# Editing a minibinder against YbeY

The target is YbeY from Actinomycetota, an endoribonuclease involved in ribosomal RNA maturation. Its site combines aspartate-rich strands, neighbouring helices and a loop offering nonpolar side chains and backbone hydrogen bonds.

Target sequence: MLCATGSSKRLSPRTASIRTGPRQSCDQLTAAAPNLIDIDLTGLELLGDAPTAQRLEHLLRLAFSSAGVNDGHVALDVVEEAAIAVLNLEHRNLDKPTDVLSFPMDGAGESIGPRELGDIVICPPLCESVERAVVHGALHLVGMDHETDNGEMLALEAEILRWEQK

The binder has 80 residues and meets the site with two helices.

Starting sequence: DVAARILRAIEWSFKRFPKFLQRIAKALIEVKNDEEARRKILEYAKSKIRKFTFRFIMRVRLILSRSNVLRRQRRRKARQ

The two are predicted to dock like this:
């Protein structure tokens, strides 16, 4: 039961996030690969001046593309503390406050019919950074889980945010 | 406002859910005699229908909740 079985067959090109380094090999992909992600943003009036809707859509598309996902529907919902607490209790019976909840559906794999990525719900007063929470939620929708992985999700999250600093 | 946002949520459901059902029907036809494959497709469909329903209801609840919060905030400011 050695590592040879796991490493040789299933090195998936679609999750080659290590190899999707910056730019040179991906210029045509980012320009020529139409992003078919359909994004609904709600509750933006609960944010201040930033992030803008345009910024949020950009971060979502970048996070999904970094995980090899360029199609599907996602909703980002900005809510107050009372609403996210109700969802947290109803969904998982978790009584801890949280800054972001993710409700994944199809993930990055194959789906029957149009891909449904799911919903990301954020509560800005509880977020240290709204942009981080959005990227964090998007990576969860594509199946990453920082509580069970070896640091890959948080490393990618940080790389995406550093990449977008300007 | 509230009505327009609810209509967007309804529009999303009406655009995507029928196409999902068509693709489930097509998948069931493709595996005709394979009872195990049919059962897996039906379990997948049942699970996704539950998630669609949950997403729709959740989004409507959140839209309605935000309207109430903003209305209360404007009333409190007006009383200052």

All structures and binding outcomes here are computed predictions, with no affinity measurements behind them. Each trial edits the current lead, the best design so far. Edited residues belong to the binder, and their contact partners to the target.

## Trial 1

Binder R16, in helix 1, forms a salt bridge with target E116, and K48, in helix 2, forms one with target D106. What follows from R16I and K48Q?

Prediction: The variant is predicted to bind far worse, and the starting design remains the current lead. No reliable pose emerges. Removing two positive charges that face acidic partners is the likely cause.

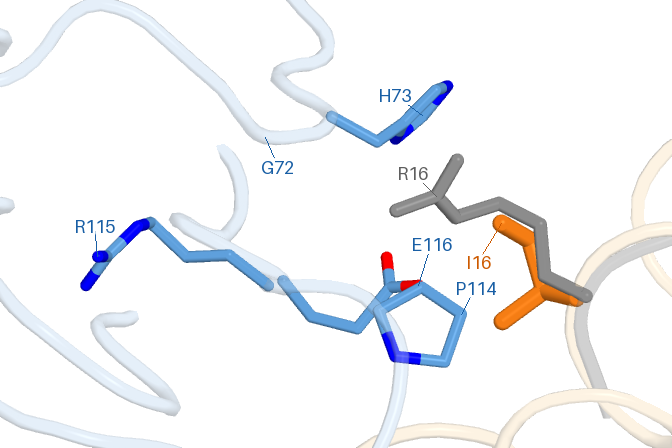
R16I with the variant overlaid on the earlier pose, showing the old side chain in gray, the new in orange, and target H73, P114 and E116 in blue. Dashes in these pictures mark polar contacts in a single prediction; some don't hold up in repeat predictions, and the text doesn't count them.

## Trial 2

Binder K19 touches target P114. In helix 2, M58 rests against target L87, F103 and D119, R59 pairs with target D40, and S67 has no regular partner. How do K19L, M58L, R59K and S67D fare?

Prediction: The modelled interaction gets stronger, and all four edits are kept. Both leucines preserve their contacts, while K59 reaches target D40, D77 and D119. That wider charge pairing may outweigh the loss of binder R16's bridge to target E116, though no edit is tested alone.

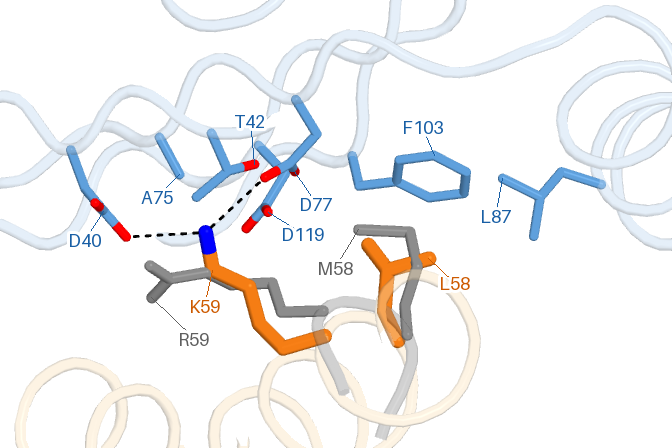
R59K and M58L with target D40, D77, L87, F103 and D119.

## Trial 3

Binder L19 lies against target P114, while K48 bonds to that proline's backbone and pairs with target D106. What do L19D and K48R do?

Prediction: They are predicted to weaken binding greatly and are dropped. The binder cannot be placed with confidence. Aspartate may suit the proline ring poorly, and arginine may not fit where lysine does.

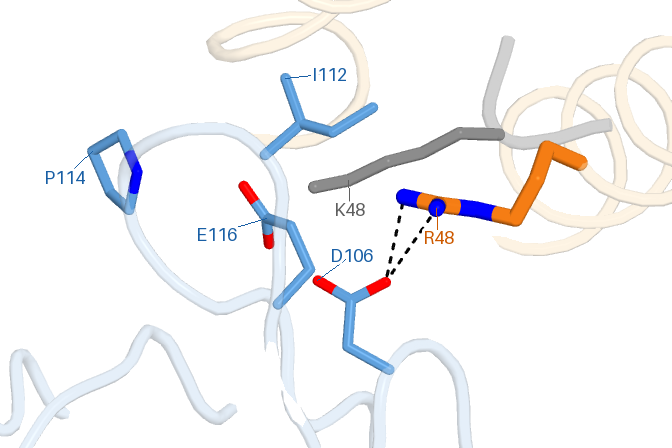
K48R with target D106, P114 and E116.

## Trial 4

Late in helix 2, binder R66 pairs with target E45 and E80 and touches L46, while R76 makes no lasting contact. What is the effect of R66Q and R76E?

Prediction: This design is predicted to bind better and becomes the current lead. Q66 sits against target T42 and G43, hydrogen bonding to T42 and the V78 backbone. Binder E76 finds no partner, and R16 regains its bridge to target E116. A neutral amide may fit this spot better than a long charged group, although the change in overall charge could also matter.

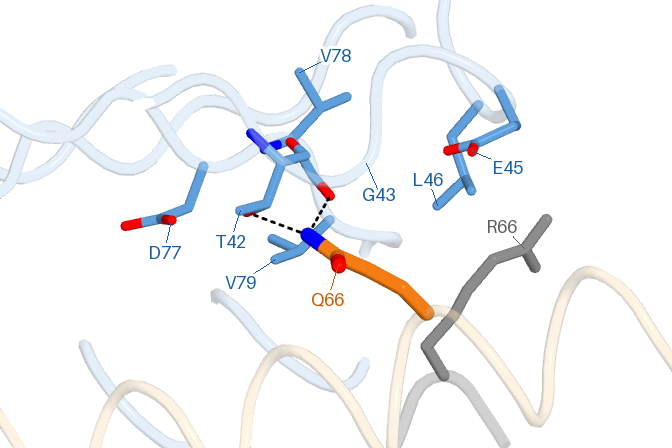
R66Q with target T42, G43, E45 and V78.

## Trial 5

Binder R55, midway along helix 2, bridges to target E116 and D119. Binder L19, L70 and R72 meet target P114, E45 and E80, respectively. What happens with L19I, R55E, L70Y and R72I?

Prediction: The modelled interaction gets much weaker, leaving no trustworthy pose, and the current lead stands. Reversing a charge between two acids probably causes repulsion, and R72I removes another salt bridge.

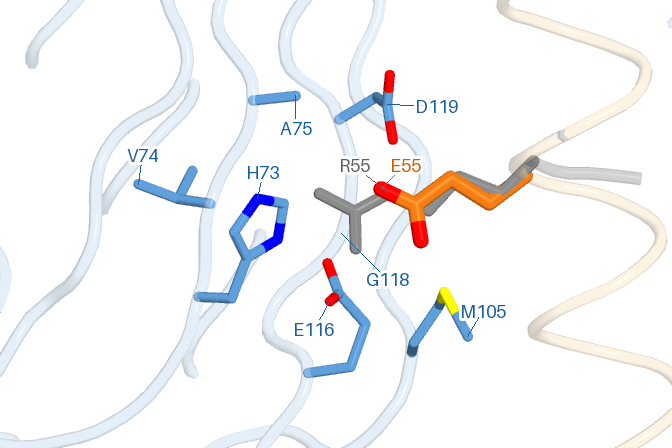
R55E with target H73, E116 and D119.

## Trial 6

Binder W12, in helix 1, leans on target H73, and L62, in helix 2, on target D77 and V79. How do W12K and L62I change things?

Prediction: The pair is predicted to strengthen binding and is carried forward. K12 now touches target D40, I62 keeps the same partners, and binder I41 gains contact with target I112, though R16 loses target E116. Lysine may suit the acidic strand, or isoleucine may fit more snugly; the contacts do not settle it.

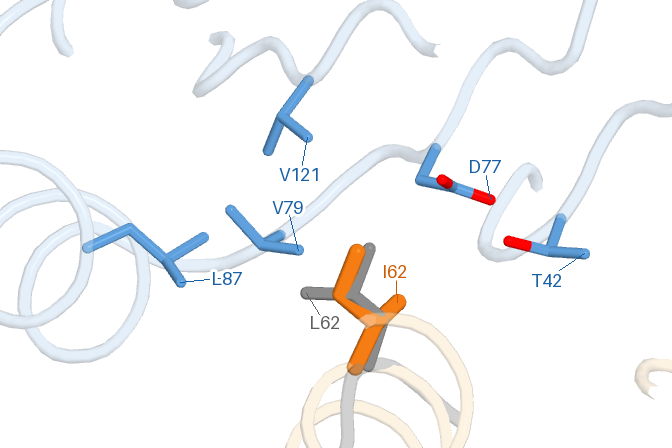
L62I with target D77, V79 and L87.

## Trial 7

Binder Q22 has no stable partner, I24 touches target I112, I63 touches target T42, and Q66 bonds to target T42 and V78. What comes of Q22S, I24F, I63V and Q66R?

Prediction: The variant is predicted to bind worse and is set aside. R66 pairs with target E45 and E80, but the glutamine's hydrogen bonds disappear, V63 loses contact and F24 only grazes target I112. The salt bridges apparently cannot make up for the looser fit.

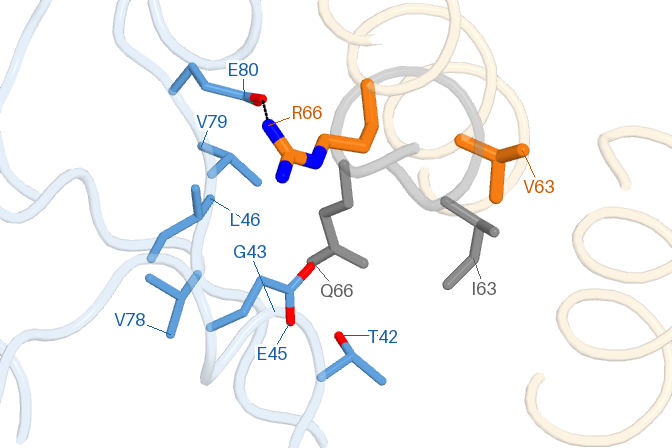
Q66R and I63V with target T42, E45, V78 and E80.

## Trial 8

Binder V2 makes no sustained contact, and S65 only brushes target E80 and A83. What do V2L and S65L bring?

Prediction: The modelled interaction gets weaker, so neither is kept. L2 remains without a partner, while L65 settles against target A83, V86 and L87. However, binder Y44, K48 and R55 lose hydrogen bonds to target D106, P114 and G118, respectively. The added bulk may shift helix 2 away from these partners.

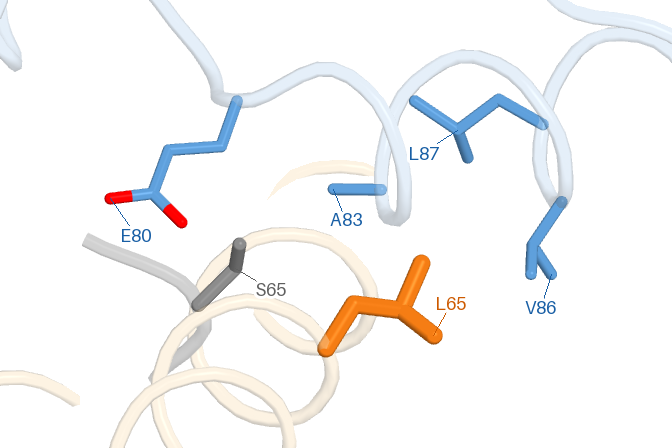
S65L with target A83, V86 and L87.

## Trial 9

Binder R16, K48 and R61 form salt bridges with target D38, D106 and E90, respectively, and A27 skims target I112. How does a design with R16K, A27L, K48R and R61N compare?

Prediction: It is predicted to bind far worse, leaving the current lead in place. L27 gains packing against target I112, but K16 retains only target P114 and N61 has no partner. R48 keeps its salt bridge without the backbone hydrogen bond. These polar losses probably add up, and conserving charge does not conserve contacts.

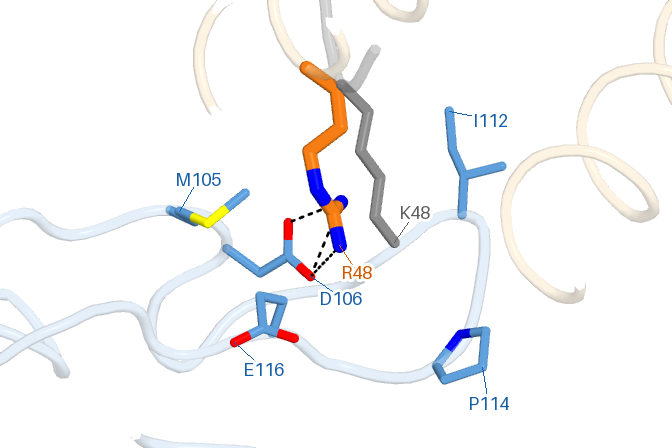
K48R with target M105, D106, P114 and E116.

## Trial 10

Binder A27 lies at the edge of target I112, Y44 bonds to target D106 and the I112 backbone, K51 bonds to the target M105 backbone, and R55 pairs with target E116 and D119. What results from A27L, Y44I, K51V and R55H?

Prediction: These edits are predicted to weaken binding and are discarded. L27 and I44 touch target I112, V51 touches target M105, and H55 bonds to the target F103 backbone. The new contacts seem a poor trade for the former hydrogen bonds and salt bridges.

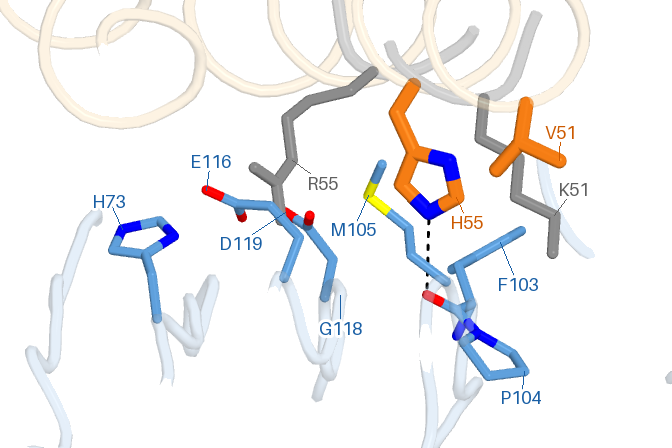
R55H and K51V with target F103, M105, E116 and D119.

## Trial 11

Binder F14, in helix 1, has no persistent target contact, while V69 rests on target L46 and E80. Where do F14G and V69I take the design?

Prediction: The modelled interaction becomes far weaker, with no dependable pose, and both edits are dropped. Contacts offer no explanation. Glycine may destabilize helix 1, or the larger isoleucine may crowd its neighbours.

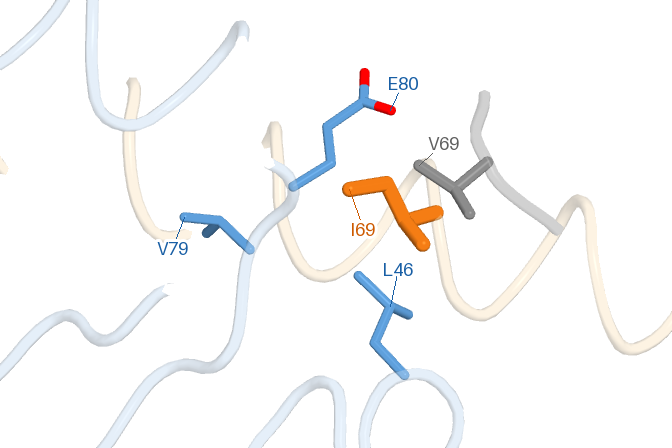
V69I with the variant overlaid on the earlier pose, beside target L46, V79 and E80.

## Trial 12

Binder Y44 lies along target S111 and I112 and bonds to D106, whereas S65 hardly reaches target E80 and A83. What is expected of Y44Q and S65L?

Prediction: The design is predicted to bind worse, and the current lead stays. Q44 makes only glancing contact with target I112. L65 again meets target A83, V86 and L87, while binder Q66 loses its bond to target T42. Both the missing aromatic ring and the added bulk could contribute.

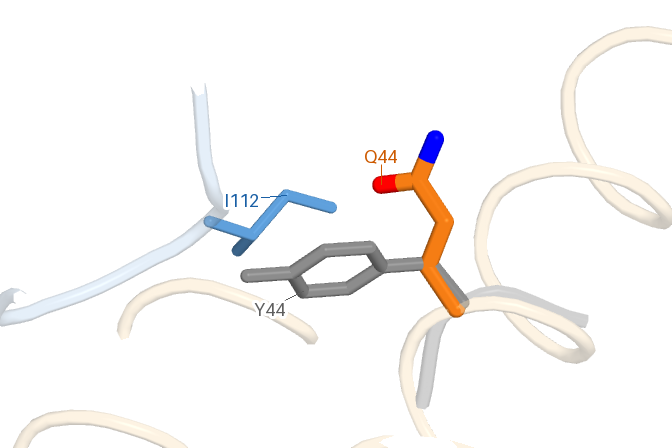
Y44Q beside target I112, with the old binder overlaid on the new pose.

## Trial 13

Binder A3 has no regular partner, and V69 contacts target L46 and E80. How do A3R and V69L perform?

Prediction: Together they are predicted to weaken binding, and neither is retained. R3 finds no partner, L69 keeps only target E80, and binder Q66 loses target T42. As in trial 11, a residue larger than valine may fit poorly here.

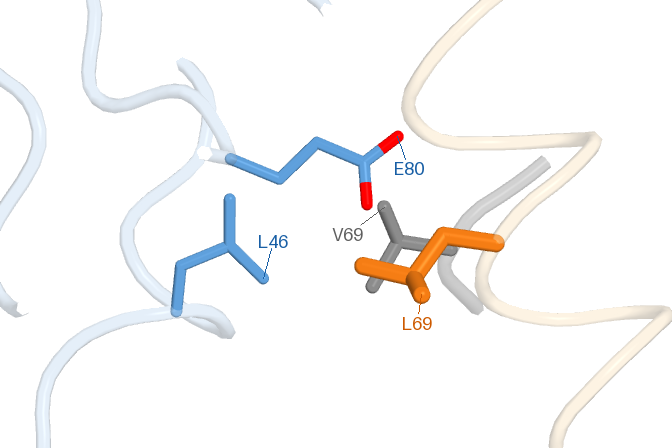
V69L with target L46 and E80.

## Trial 14

Binder L19 touches target P114, and R61 pairs with target E90. What follows from L19Y and R61E?

Prediction: The modelled interaction weakens sharply, so the current lead is unchanged. Y19 still touches the proline. E61 contacts target L87 and bonds to H91, but sits close to the negative E90. Turning attraction into repulsion is the likeliest explanation.

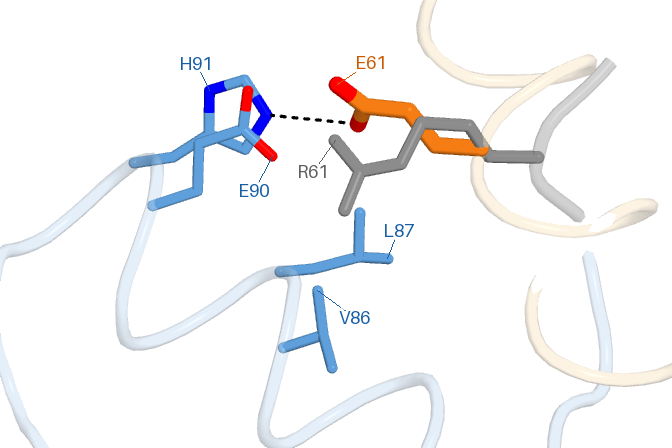
R61E with target L87, E90 and H91.

## Trial 15

Binder K12 touches target D40, F52 covers target M105 and E116, R61 pairs with target E90, and Q66 bonds to target T42 and V78. What do K12R, F52I, R61N and Q66R do?

Prediction: This variant is predicted to bind worse and is not adopted. R12 and I52 make only faint contact, N61 holds target E90 through a hydrogen bond, and R66 turns to target E80. Reduced packing and the loss of the glutamine's bonds plausibly share responsibility.

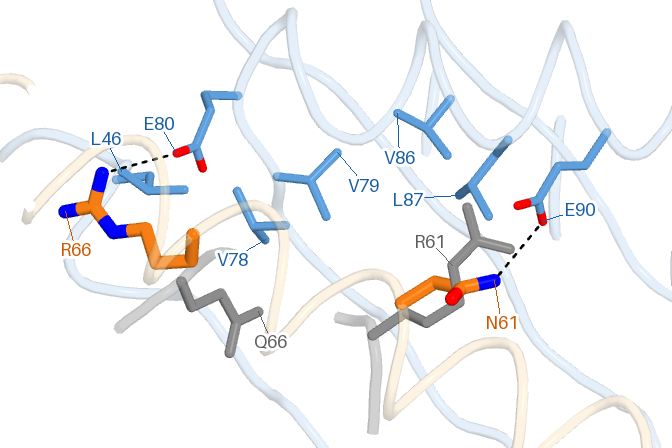
Q66R and R61N with target V78, E80 and E90.

## Trial 16

Binder R16 pairs with target D38, F20 grazes target I112 and P114, Y44 bonds to target D106 and I112, and F54 lies against target H91 and F103. What happens with R16P, F20W, Y44R and F54L?

Prediction: The set is predicted to weaken binding substantially and is rejected. W20 bonds to the target I112 backbone and R44 touches the same residue, but P16 merely rests on target E116 and L54 loses contact. Proline probably distorts helix 1, compounding the lost contacts.

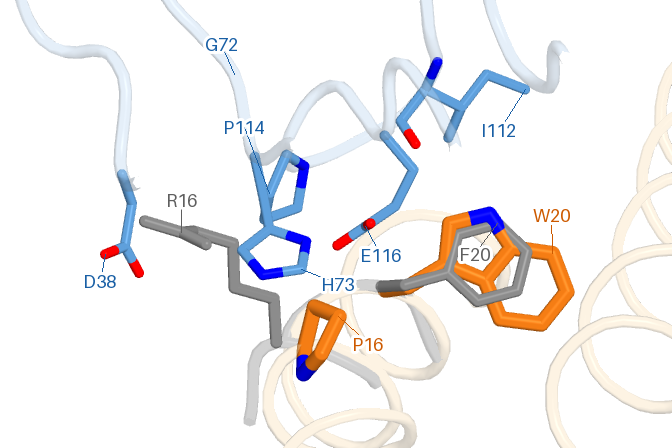
R16P and F20W with target D38, H73, I112 and E116.

## What the predictions favor

The best design comes from trial 6 and is predicted to bind far better than the start. It carries W12K, K19L, M58L, R59K, L62I, R66Q, S67D and R76E.

Final sequence: DVAARILRAIEKSFKRFPLFLQRIAKALIEVKNDEEARRKILEYAKSKIRKFTFRFILKVRIILSQDNVLRRQRREKARQ

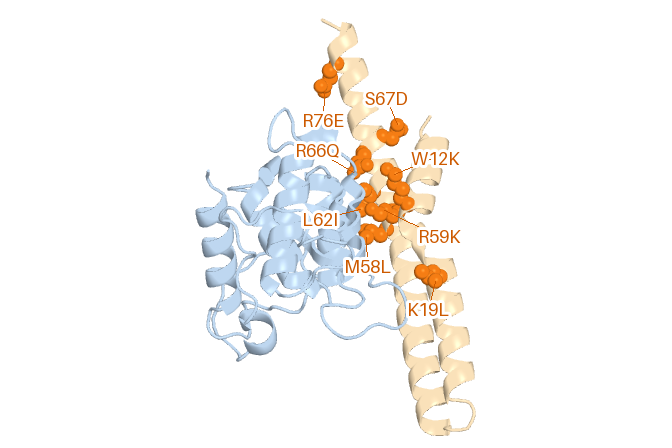
The final complex, with the target in pale blue, the binder in pale orange and side chains that differ from the start as orange spheres.

Helix 2 carries most of this confidently modelled interface. Because edits always come in groups, preferences at single positions are inferences.

The predictions favor positive side chains facing the target's acids: binder K48 at target D106, R55 at E116 and D119, K59 at D77 and D119, R61 at E90, and R16 at D38. Binder position 66 appears to prefer neutral glutamine, bonded to target T42 and the V78 backbone.

For packing, they favor aromatic binder residues Y44, F52 and F54 against target I112, M105 and F103, respectively, supported by aliphatic side chains at binder positions 19, 24, 58, 62 and 63. They disfavor acids at binder positions 19, 55 and 61, arginine at 48 and 66, extra bulk at 65 and 69, and glycine or proline within helix 1.